# Side-chain swaps in a minibinder against Paramecium protein-disulfide reductase

The target was protein-disulfide reductase from Paramecium.

Target sequence: MKNFSQFLSETLQEGNEIKTKPDFSKYQFWGLYFSASWCPPCRQFTGMLTNFYDEIRKSKTFEIVLVTHDENERDFIKYYQKMPWLAIPWTEKMAISQLTRICRPQTIPHLCIFDQEGNYVTCGARDDIAMYGMKAWNHWEDIAEERKKYRQK

Starting minibinder: QDEEYKEFIKELKEGIKIIEKNYKELKKIDFPKENRFQLTYIEQTLKELKETAKTLSEKPYNEKMEKYLKRILRYAREQLKHAPILIQIYKQ

Computed backbone of the complex, before any changes:
């Protein structure tokens, strides 16, 4: 069983602060969000993701970690200021590169979801939220249950 | 090539018209409060696609723009797929 949280940097950015990464097992689901300020579709999806994030957290334990594809620190900082979730710090280039290689986003914006144990659930979460709204959560629960069932065989 | 580029822009503009028609239908539907962001996302994406299509129409072909054009076409195709589904889901 692979815990994808182990590929995160030891510290994460929360707003303007750098903190030790939290225990991701406290989140029923958490996501890796690949995005950049130079990408117009990313800017639009970030708005939708923020709405989903704010609404779902009223009743569920959910967290997102931005993996920036911005080309310089200034653009990253300006873009991340609009986001309510965590980020890989700009200086953690190895973590950013490794996460990008592991998740292999063909294009951005890209959102991958992991469960409480850090197991992979899906990388189709952008479409899930766009098509199902808040019911994307139930879809992820169904996927996670099917994956758990398959792992127990 | 310049003619292939113009055909991509034409395709994008035609797709935008279809998305806009679907958006007008979605606006008539009383979305659940917690899912209204789906409509807002389509509205904002439509605005961005229109601005992009206008900008691309006013500039000569540029190889750097090919990468962005492929991304814009992908997102236009996603909206073409998503909007009729949302109409079907929420019409009832």
């Amino acid at each position: 069983m692979k815990n994808f949280s182990q590929f995160l940097s030891e510290t994460l950015q929360e707003g303007n602060e750098i903190k030790t990464k939290p225990d991701f097992s406290k989140y029923q689901f958490w996501g890796l969000y690949f995005s950049a300020s130079w990408c117009p579709p990313c800017r639009q999806f970030t708005g939708m993701l923020t709405n989903f994030y704010d609404e779902i957290r009223k009743s569920k334990t959910f967290e997102i970690v931005l993996v920036t594809h911005d080309e310089n620190e200034r653009d990253f900082i300006k873009y991340y200021q609009k986001m309510p979730w965590l980020a890989i710090p700009w200086t953690e280039k190895m973590a950013i590169s490794q996460l990008t290689r592991i998740c292999r986003p063909q294009t951005i914006p890209h959102l991958c979801i992991f469960d409480q144990e850090g197991n992979y659930v899906t990388c189709g979460a952008r479409d899930d939220i766009a098509m199902y709204g808040m019911k994307a959560w139930n879809h992820w629960e169904d996927i996670a249950e099917e994956r758990k069932k398959y792992r127990q065989k | 090539q310049d003619e292939e580029y113009k055909e991509f822009i034409k395709e994008l503009k035609e797709g935008i018209k279809i998305i806009e028609k679907n958006y007008k239908e979605l606006k008539k539907i009383d979305f659940p409060k917690e899912n209204r962001f789906q409509l807002t996302y389509i509205e904002q994406t439509l605005k961005e696609l229109k601005e992009t299509a206008k900008t691309l129409s006013e500039k000569p072909y540029n190889e750097k723009m090919e990468k962005y054009l492929k991304r814009i076409l992908r997102y236009a195709r996603e909206q073409l797929k998503h909007a009729p589904i949302l109409i079907q889901i929420y019409k009832q």

All structures and effects here came from comparing computed models of the complex, and none was measured.

## N to I at position 35

Binder N35, on helix 2, hydrogen-bonded to the backbone of target M134. With isoleucine there, predicted binding was weaker, and the starting design remained the reference. The mutant could not be placed confidently on the target, perhaps because a hydrocarbon side chain cannot make that bond.

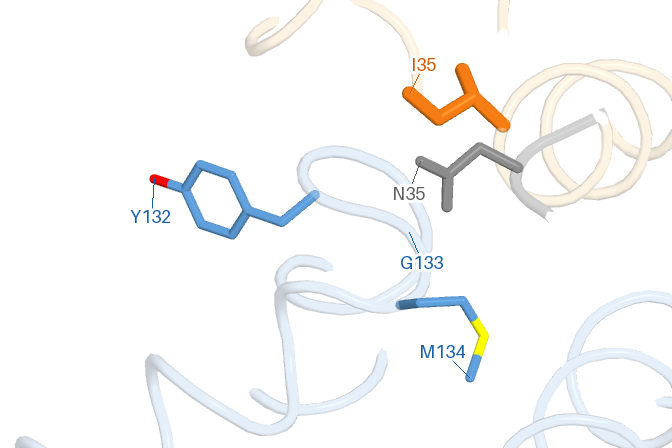
N to I at position 35, overlaid on the reference pose, with the old side chain gray, the new one orange and target Y132, G133 and M134 blue. Each close-up shows one of several predicted models, with close polar atoms joined by dashes; the text goes by what most predictions agree on, which may be fewer bonds.

## Y to E at position 75

On binder helix 3, Y75 rested against target P41. The swap to glutamate was predicted to be deleterious and was dropped. No reliable binding mode emerged, but a charged carboxylate was probably a poor substitute for an aromatic face against proline.

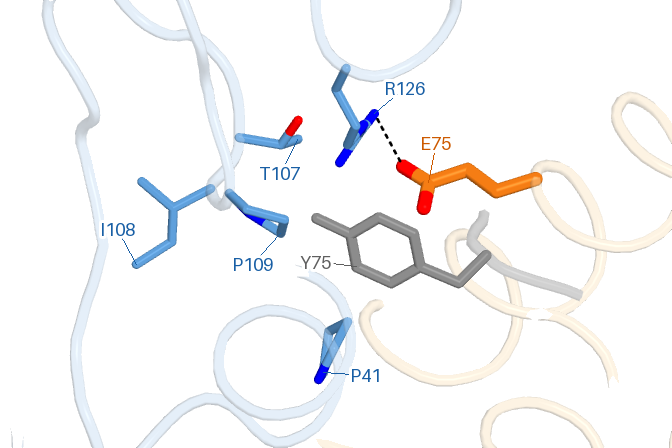
Y to E at position 75, with target P41, T107, I108, P109 and R126.

## E to R at position 34

Binder E34, on helix 2, lay against target E55 and M134. Arginine weakened predicted binding, so glutamate stayed. A positive charge near E55 might have seemed attractive, but the mutant's placement was uncertain, and the contacts did not explain the result.

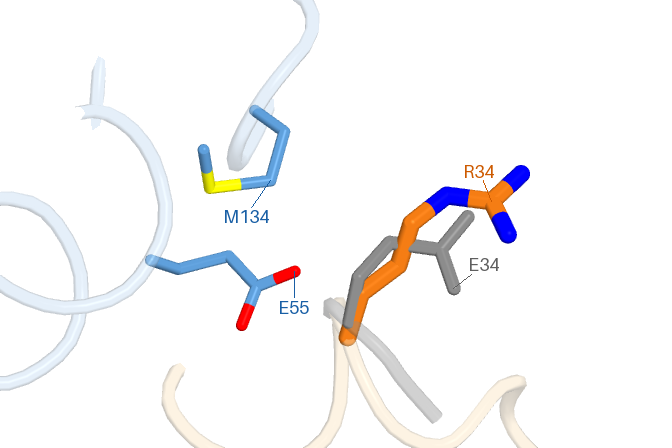
E to R at position 34, overlaid on the reference pose, with target E55 and M134.

## F to L at position 37

From helix 2, binder F37 nestled among target M48, N51, F52, I129, G133 and M134. Predicted binding was weaker for the leucine mutant, which was set aside. Its pose was unresolved; leucine kept the hydrophobic character but probably filled this largely nonpolar site less well than the ring.

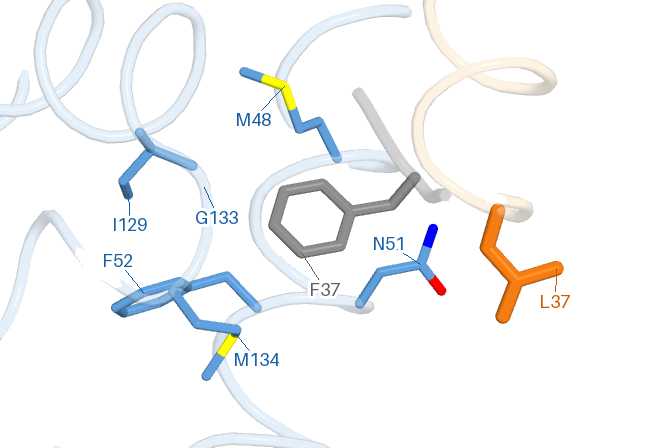
F to L at position 37, overlaid on the reference pose, with target M48, N51, F52, I129, G133 and M134.

## F to I at position 37

Isoleucine replaced the same binder ring, which spanned the target helices carrying F52 and I129. This swap was predicted to be deleterious, and F37 was retained. The model gave no trustworthy arrangement, and a smaller, branched side chain presumably lacked the reach and flat surface of phenylalanine.

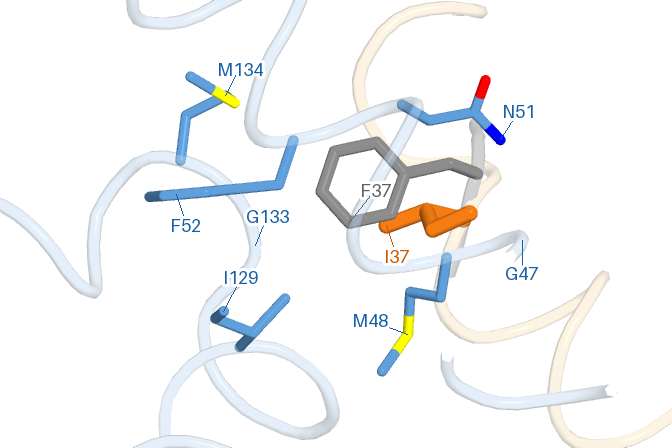
F to I at position 37, overlaid on the reference pose, with target residues including M48, F52, I129 and M134.

## Q to N at position 44

Binder Q44, on helix 2, only grazed the target's own Q44. Shortening it to asparagine made predicted binding stronger, and this mutant became the reference. Binder N44 still just brushed that glutamine, while binder R74 lost its contact with target T107. These contacts offered no clear reason for the gain.

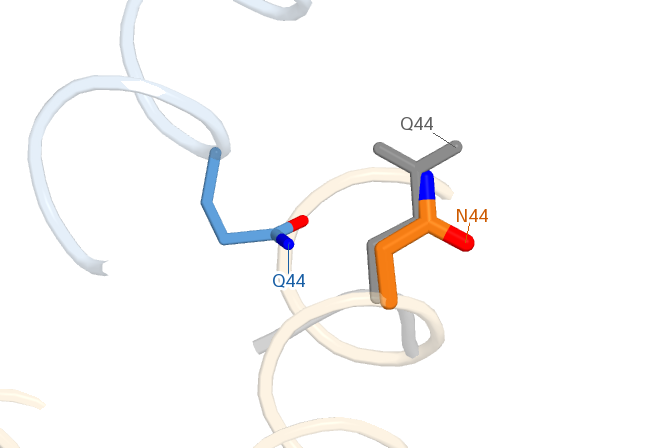
Q to N at binder position 44, beside target Q44.

## Y to W at position 75

Tryptophan took the place of binder Y75, the ring lying on target P41. Predicted binding was much stronger, and the swap joined N44 in the reference. W75 covered target P40 and Q44 as well as P41. Elsewhere, binder E48 gained a hydrogen bond to target Q44, and binder R74 regained target T107. The broader indole probably suited the adjacent prolines, whose rings pack well against aromatic faces.

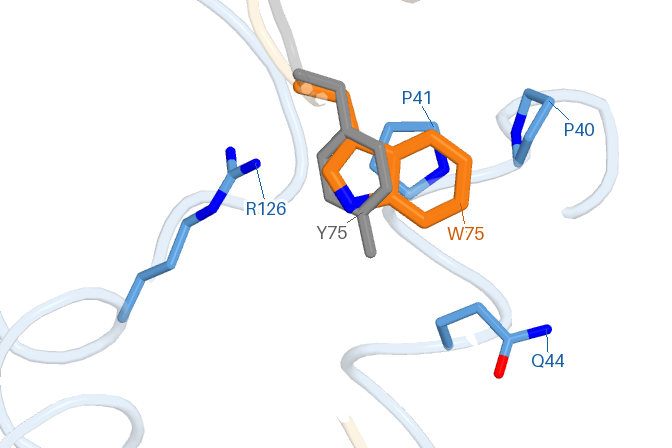
Y to W at position 75, with target P40, P41, Q44 and R126.

## Q to W at position 38

Binder Q38, on helix 2, hydrogen-bonded to the backbone of target A130 and M131 and touched G133. Tryptophan was predicted to be strongly deleterious and was not kept. The complex could not be modelled with confidence. Most likely the bulky ring could not reproduce the amide's bonds at the end of that target helix.

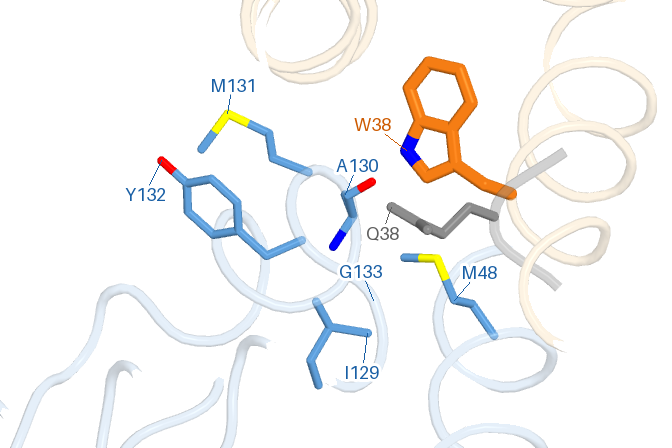
Q to W at position 38, overlaid on the reference pose, with target M48 and I129 through G133.

## W to R at position 75

Binder W75, spread over target P40, P41 and Q44, was swapped for arginine. Predicted binding became much weaker, leaving the reference unchanged. No dependable pose was found, and a flexible, charged side chain plausibly matched the prolines poorly compared with a rigid indole.

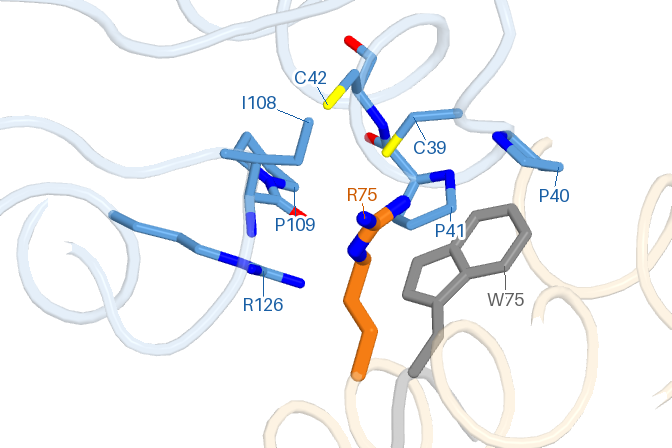
W to R at position 75, overlaid on the reference pose, with target C39 through C42, I108, P109 and R126.

## L to N at position 86

Toward the end of helix 3, binder L86 leaned on target M131. Asparagine was predicted to be beneficial and was carried forward with N44 and W75. N86 hydrogen-bonded to the backbone of target A130 and M131. The gain probably came from satisfying backbone groups left exposed where the target helix ended, which leucine could not do.

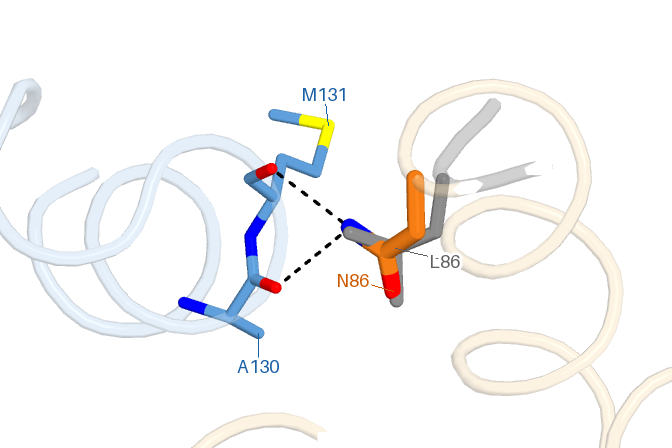
L to N at position 86, with target A130 and M131.

## N to F at position 44

Binder N44 made only glancing contact with target Q44. With phenylalanine, predicted binding was much weaker, so asparagine stayed. The ring did pack against target Q44, but binder E48 lost its hydrogen bond to that same residue. Bulk here may have disturbed the neighbouring polar contact, consistent with the smallest of the three residues tried faring best.

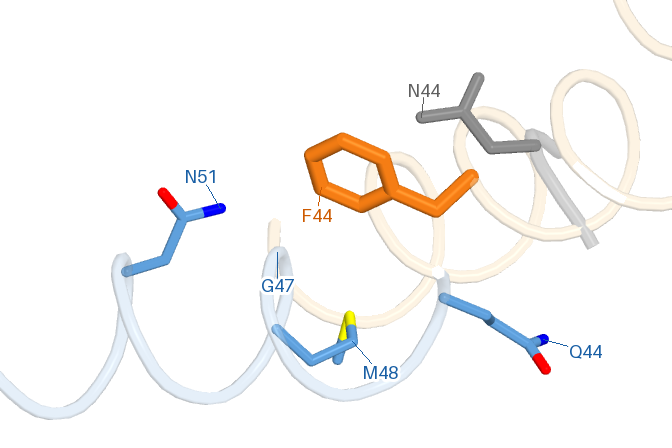
N to F at binder position 44, with target Q44, G47, M48 and N51.

## E to Q at position 48

Binder E48, on helix 2, touched target P40, formed a salt bridge with R43 and hydrogen-bonded to Q44. The glutamine swap was predicted to be strongly deleterious and was discarded. Binder Q48 scarcely reached those residues. Since glutamine is nearly the same size as glutamate, the missing negative charge was the likely cause.

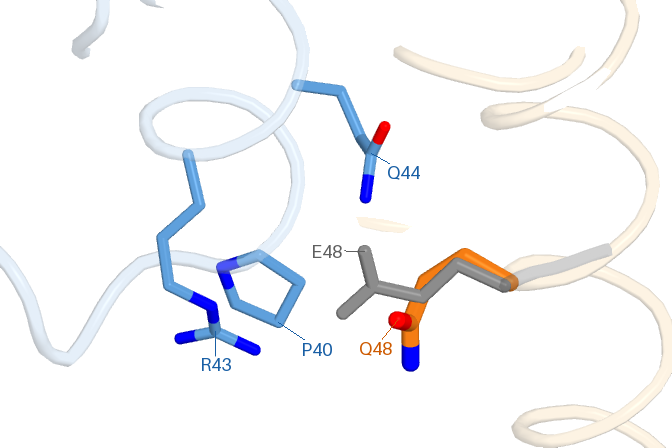
E to Q at position 48, with target P40, R43 and Q44.

## Q to R at position 38

Arginine replaced binder Q38, whose amide engaged the backbone of target A130 and M131. The mutant's predicted binding was far weaker than that of the reference, which stood. Its position on the target was uncertain. Arginine can donate hydrogen bonds, so its extra length, different geometry or charge may have been the obstacle.

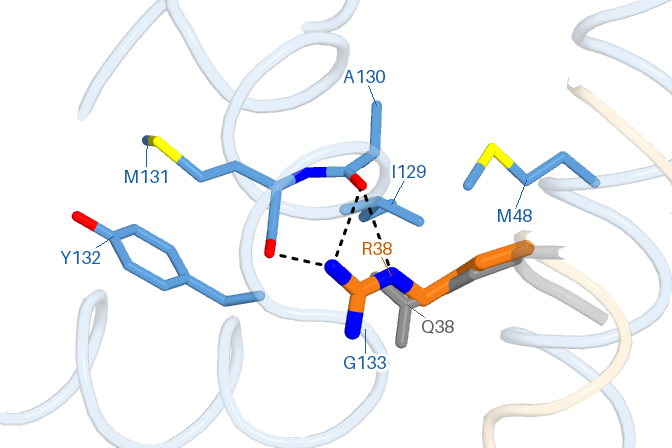
Q to R at position 38, with target M48 and I129 through G133.

## F to N at position 37

Binder F37, whose target neighbours included M48, F52 and I129, was changed to asparagine. Predicted binding fell sharply, and the swap was rejected. The prediction settled on no convincing pose. A small polar amide presumably supplied neither the volume nor the nonpolar surface that this site favored.

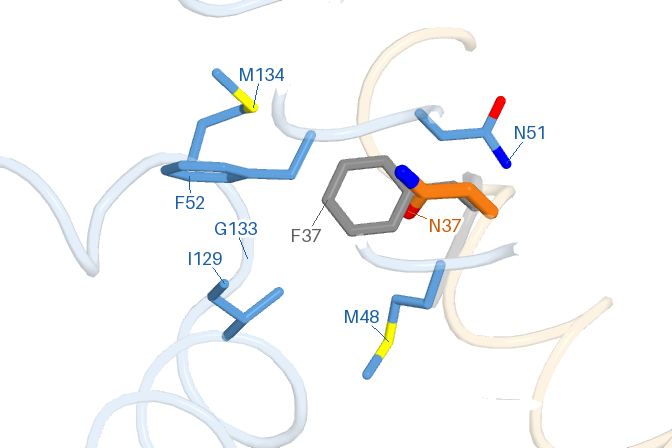
F to N at position 37, overlaid on the reference pose, with target M48, N51, F52, I129, G133 and M134.

## Q to L at position 38

Leucine was put in place of binder Q38, which met target A130, M131 and G133. It was predicted to be highly deleterious, and glutamine was kept. The mutant had no well-defined placement, and its new side chain could not hydrogen-bond. Together with tryptophan and arginine, this suggested a need for a polar group of particular reach and shape.

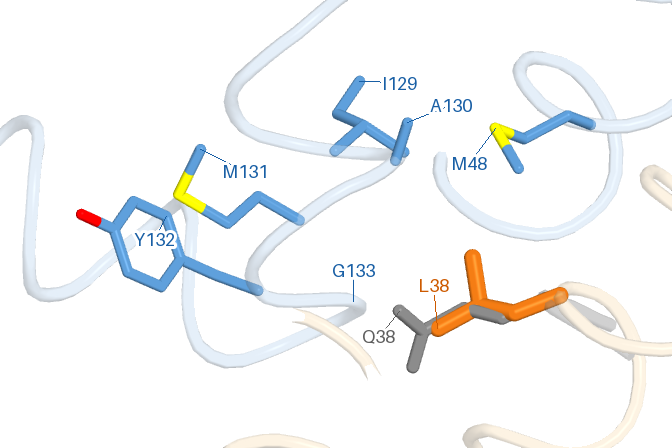
Q to L at position 38, with target M48 and I129 through G133.

## E to R at position 48

Binder E48, paired with target R43 and in contact with P40 and Q44, became arginine. Predicted binding was much weaker, and the reference held. New contacts could not be assigned reliably, but the reversal probably replaced attraction to R43 with repulsion, in keeping with the glutamine result.

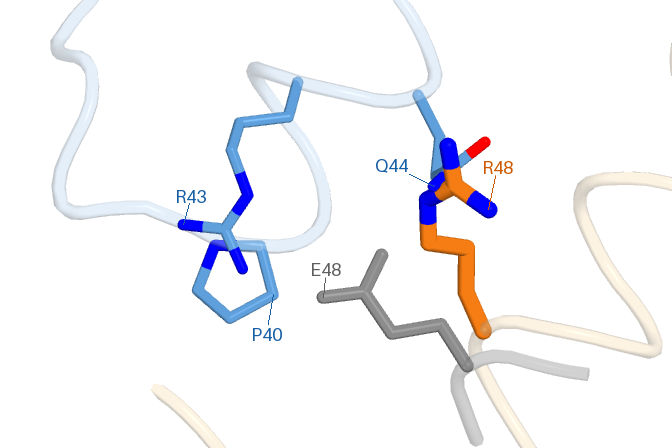
E to R at position 48, overlaid on the reference pose, with target P40, R43 and Q44.

## W to L at position 75

This mutant had leucine where binder W75 had covered target P40, P41 and Q44. The swap was predicted to be strongly deleterious and was not adopted. Its binding mode stayed uncertain. Hydrophobicity alone seemed insufficient, and the series at this position pointed to a preference for a broad aromatic surface.

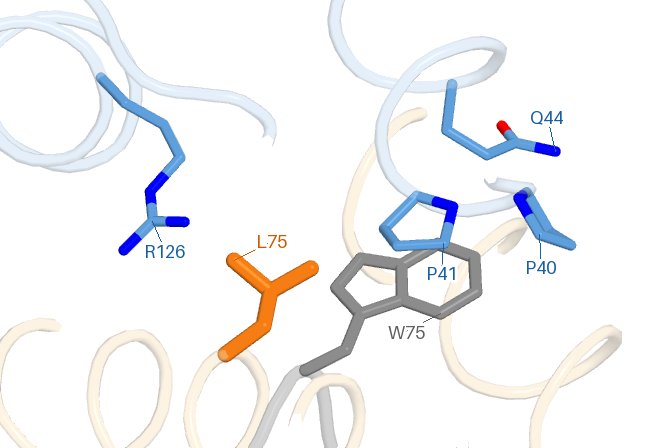
W to L at position 75, with target P40, P41, Q44 and R126.

## E to K at position 78

Binder E78, on helix 3, formed a salt bridge with target R126 while sitting near the like-charged D127. Lysine made predicted binding much weaker, so E78 remained. K78 bridged to target D127 but now faced the positive R126, and binder K81 lost its own bridge to D127. Farther away, binder E48 lost its hydrogen bond to target Q44 and binder W75 came off target P40, although binder I72 gained contact with target P41. Exchanging charge partners appeared to unsettle the wider interface.

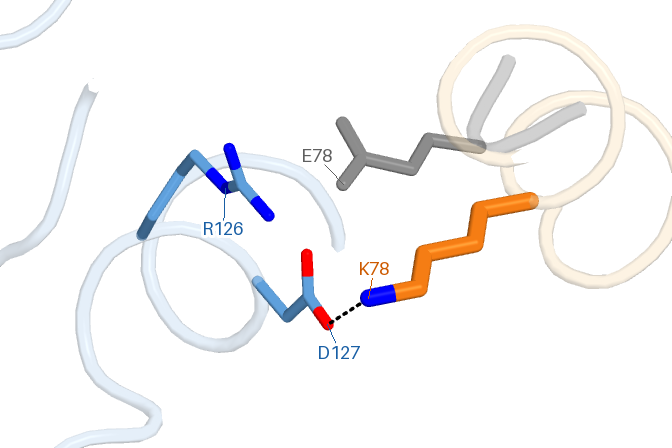
E to K at position 78, with target R126 and D127.

## The final design and what the predictions favored

The best design combined Q to N at position 44, Y to W at position 75 and L to N at position 86. Its predicted binding was much stronger than that of the starting design, and its interface was modelled with confidence.

Final sequence: QDEEYKEFIKELKEGIKIIEKNYKELKKIDFPKENRFQLTYIENTLKELKETAKTLSEKPYNEKMEKYLKRILRWAREQLKHAPINIQIYKQ

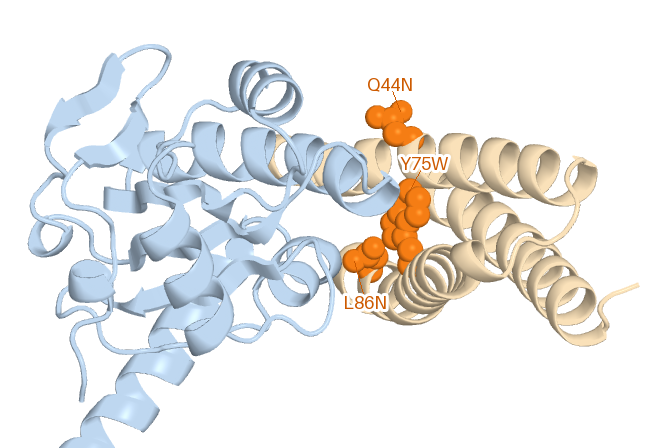
The whole final complex, with the target pale blue, the binder pale orange and the side chains that differ from the start as orange spheres.

The predictions favored aromatic anchors on both contacting binder helices: phenylalanine at 37 in the site lined by target M48, F52, I129 and M134, and tryptophan at 75 over target P40 and P41. Aliphatic and polar replacements fared worse at both. The target backbone at A130 and M131 was best served by amides, binder Q38 and N86, and binder N35 was preferred to isoleucine beside target M134.

Acidic side chains were favored at binder positions 48 and 78, opposite target R43 and R126, and glutamate also did better than arginine at 34. Binder Y41 against target F45 and M48, and binder K81 and H82 beside target D127, were also part of the modelled interface but were never varied.

The swaps to avoid, by these predictions, were those that shrank the aromatic anchors, replaced the backbone-binding amides, removed or reversed the acidic charges, or added bulk at binder position 44. Many such mutants lacked a reliable pose, so these preferences were clearer than their structural causes.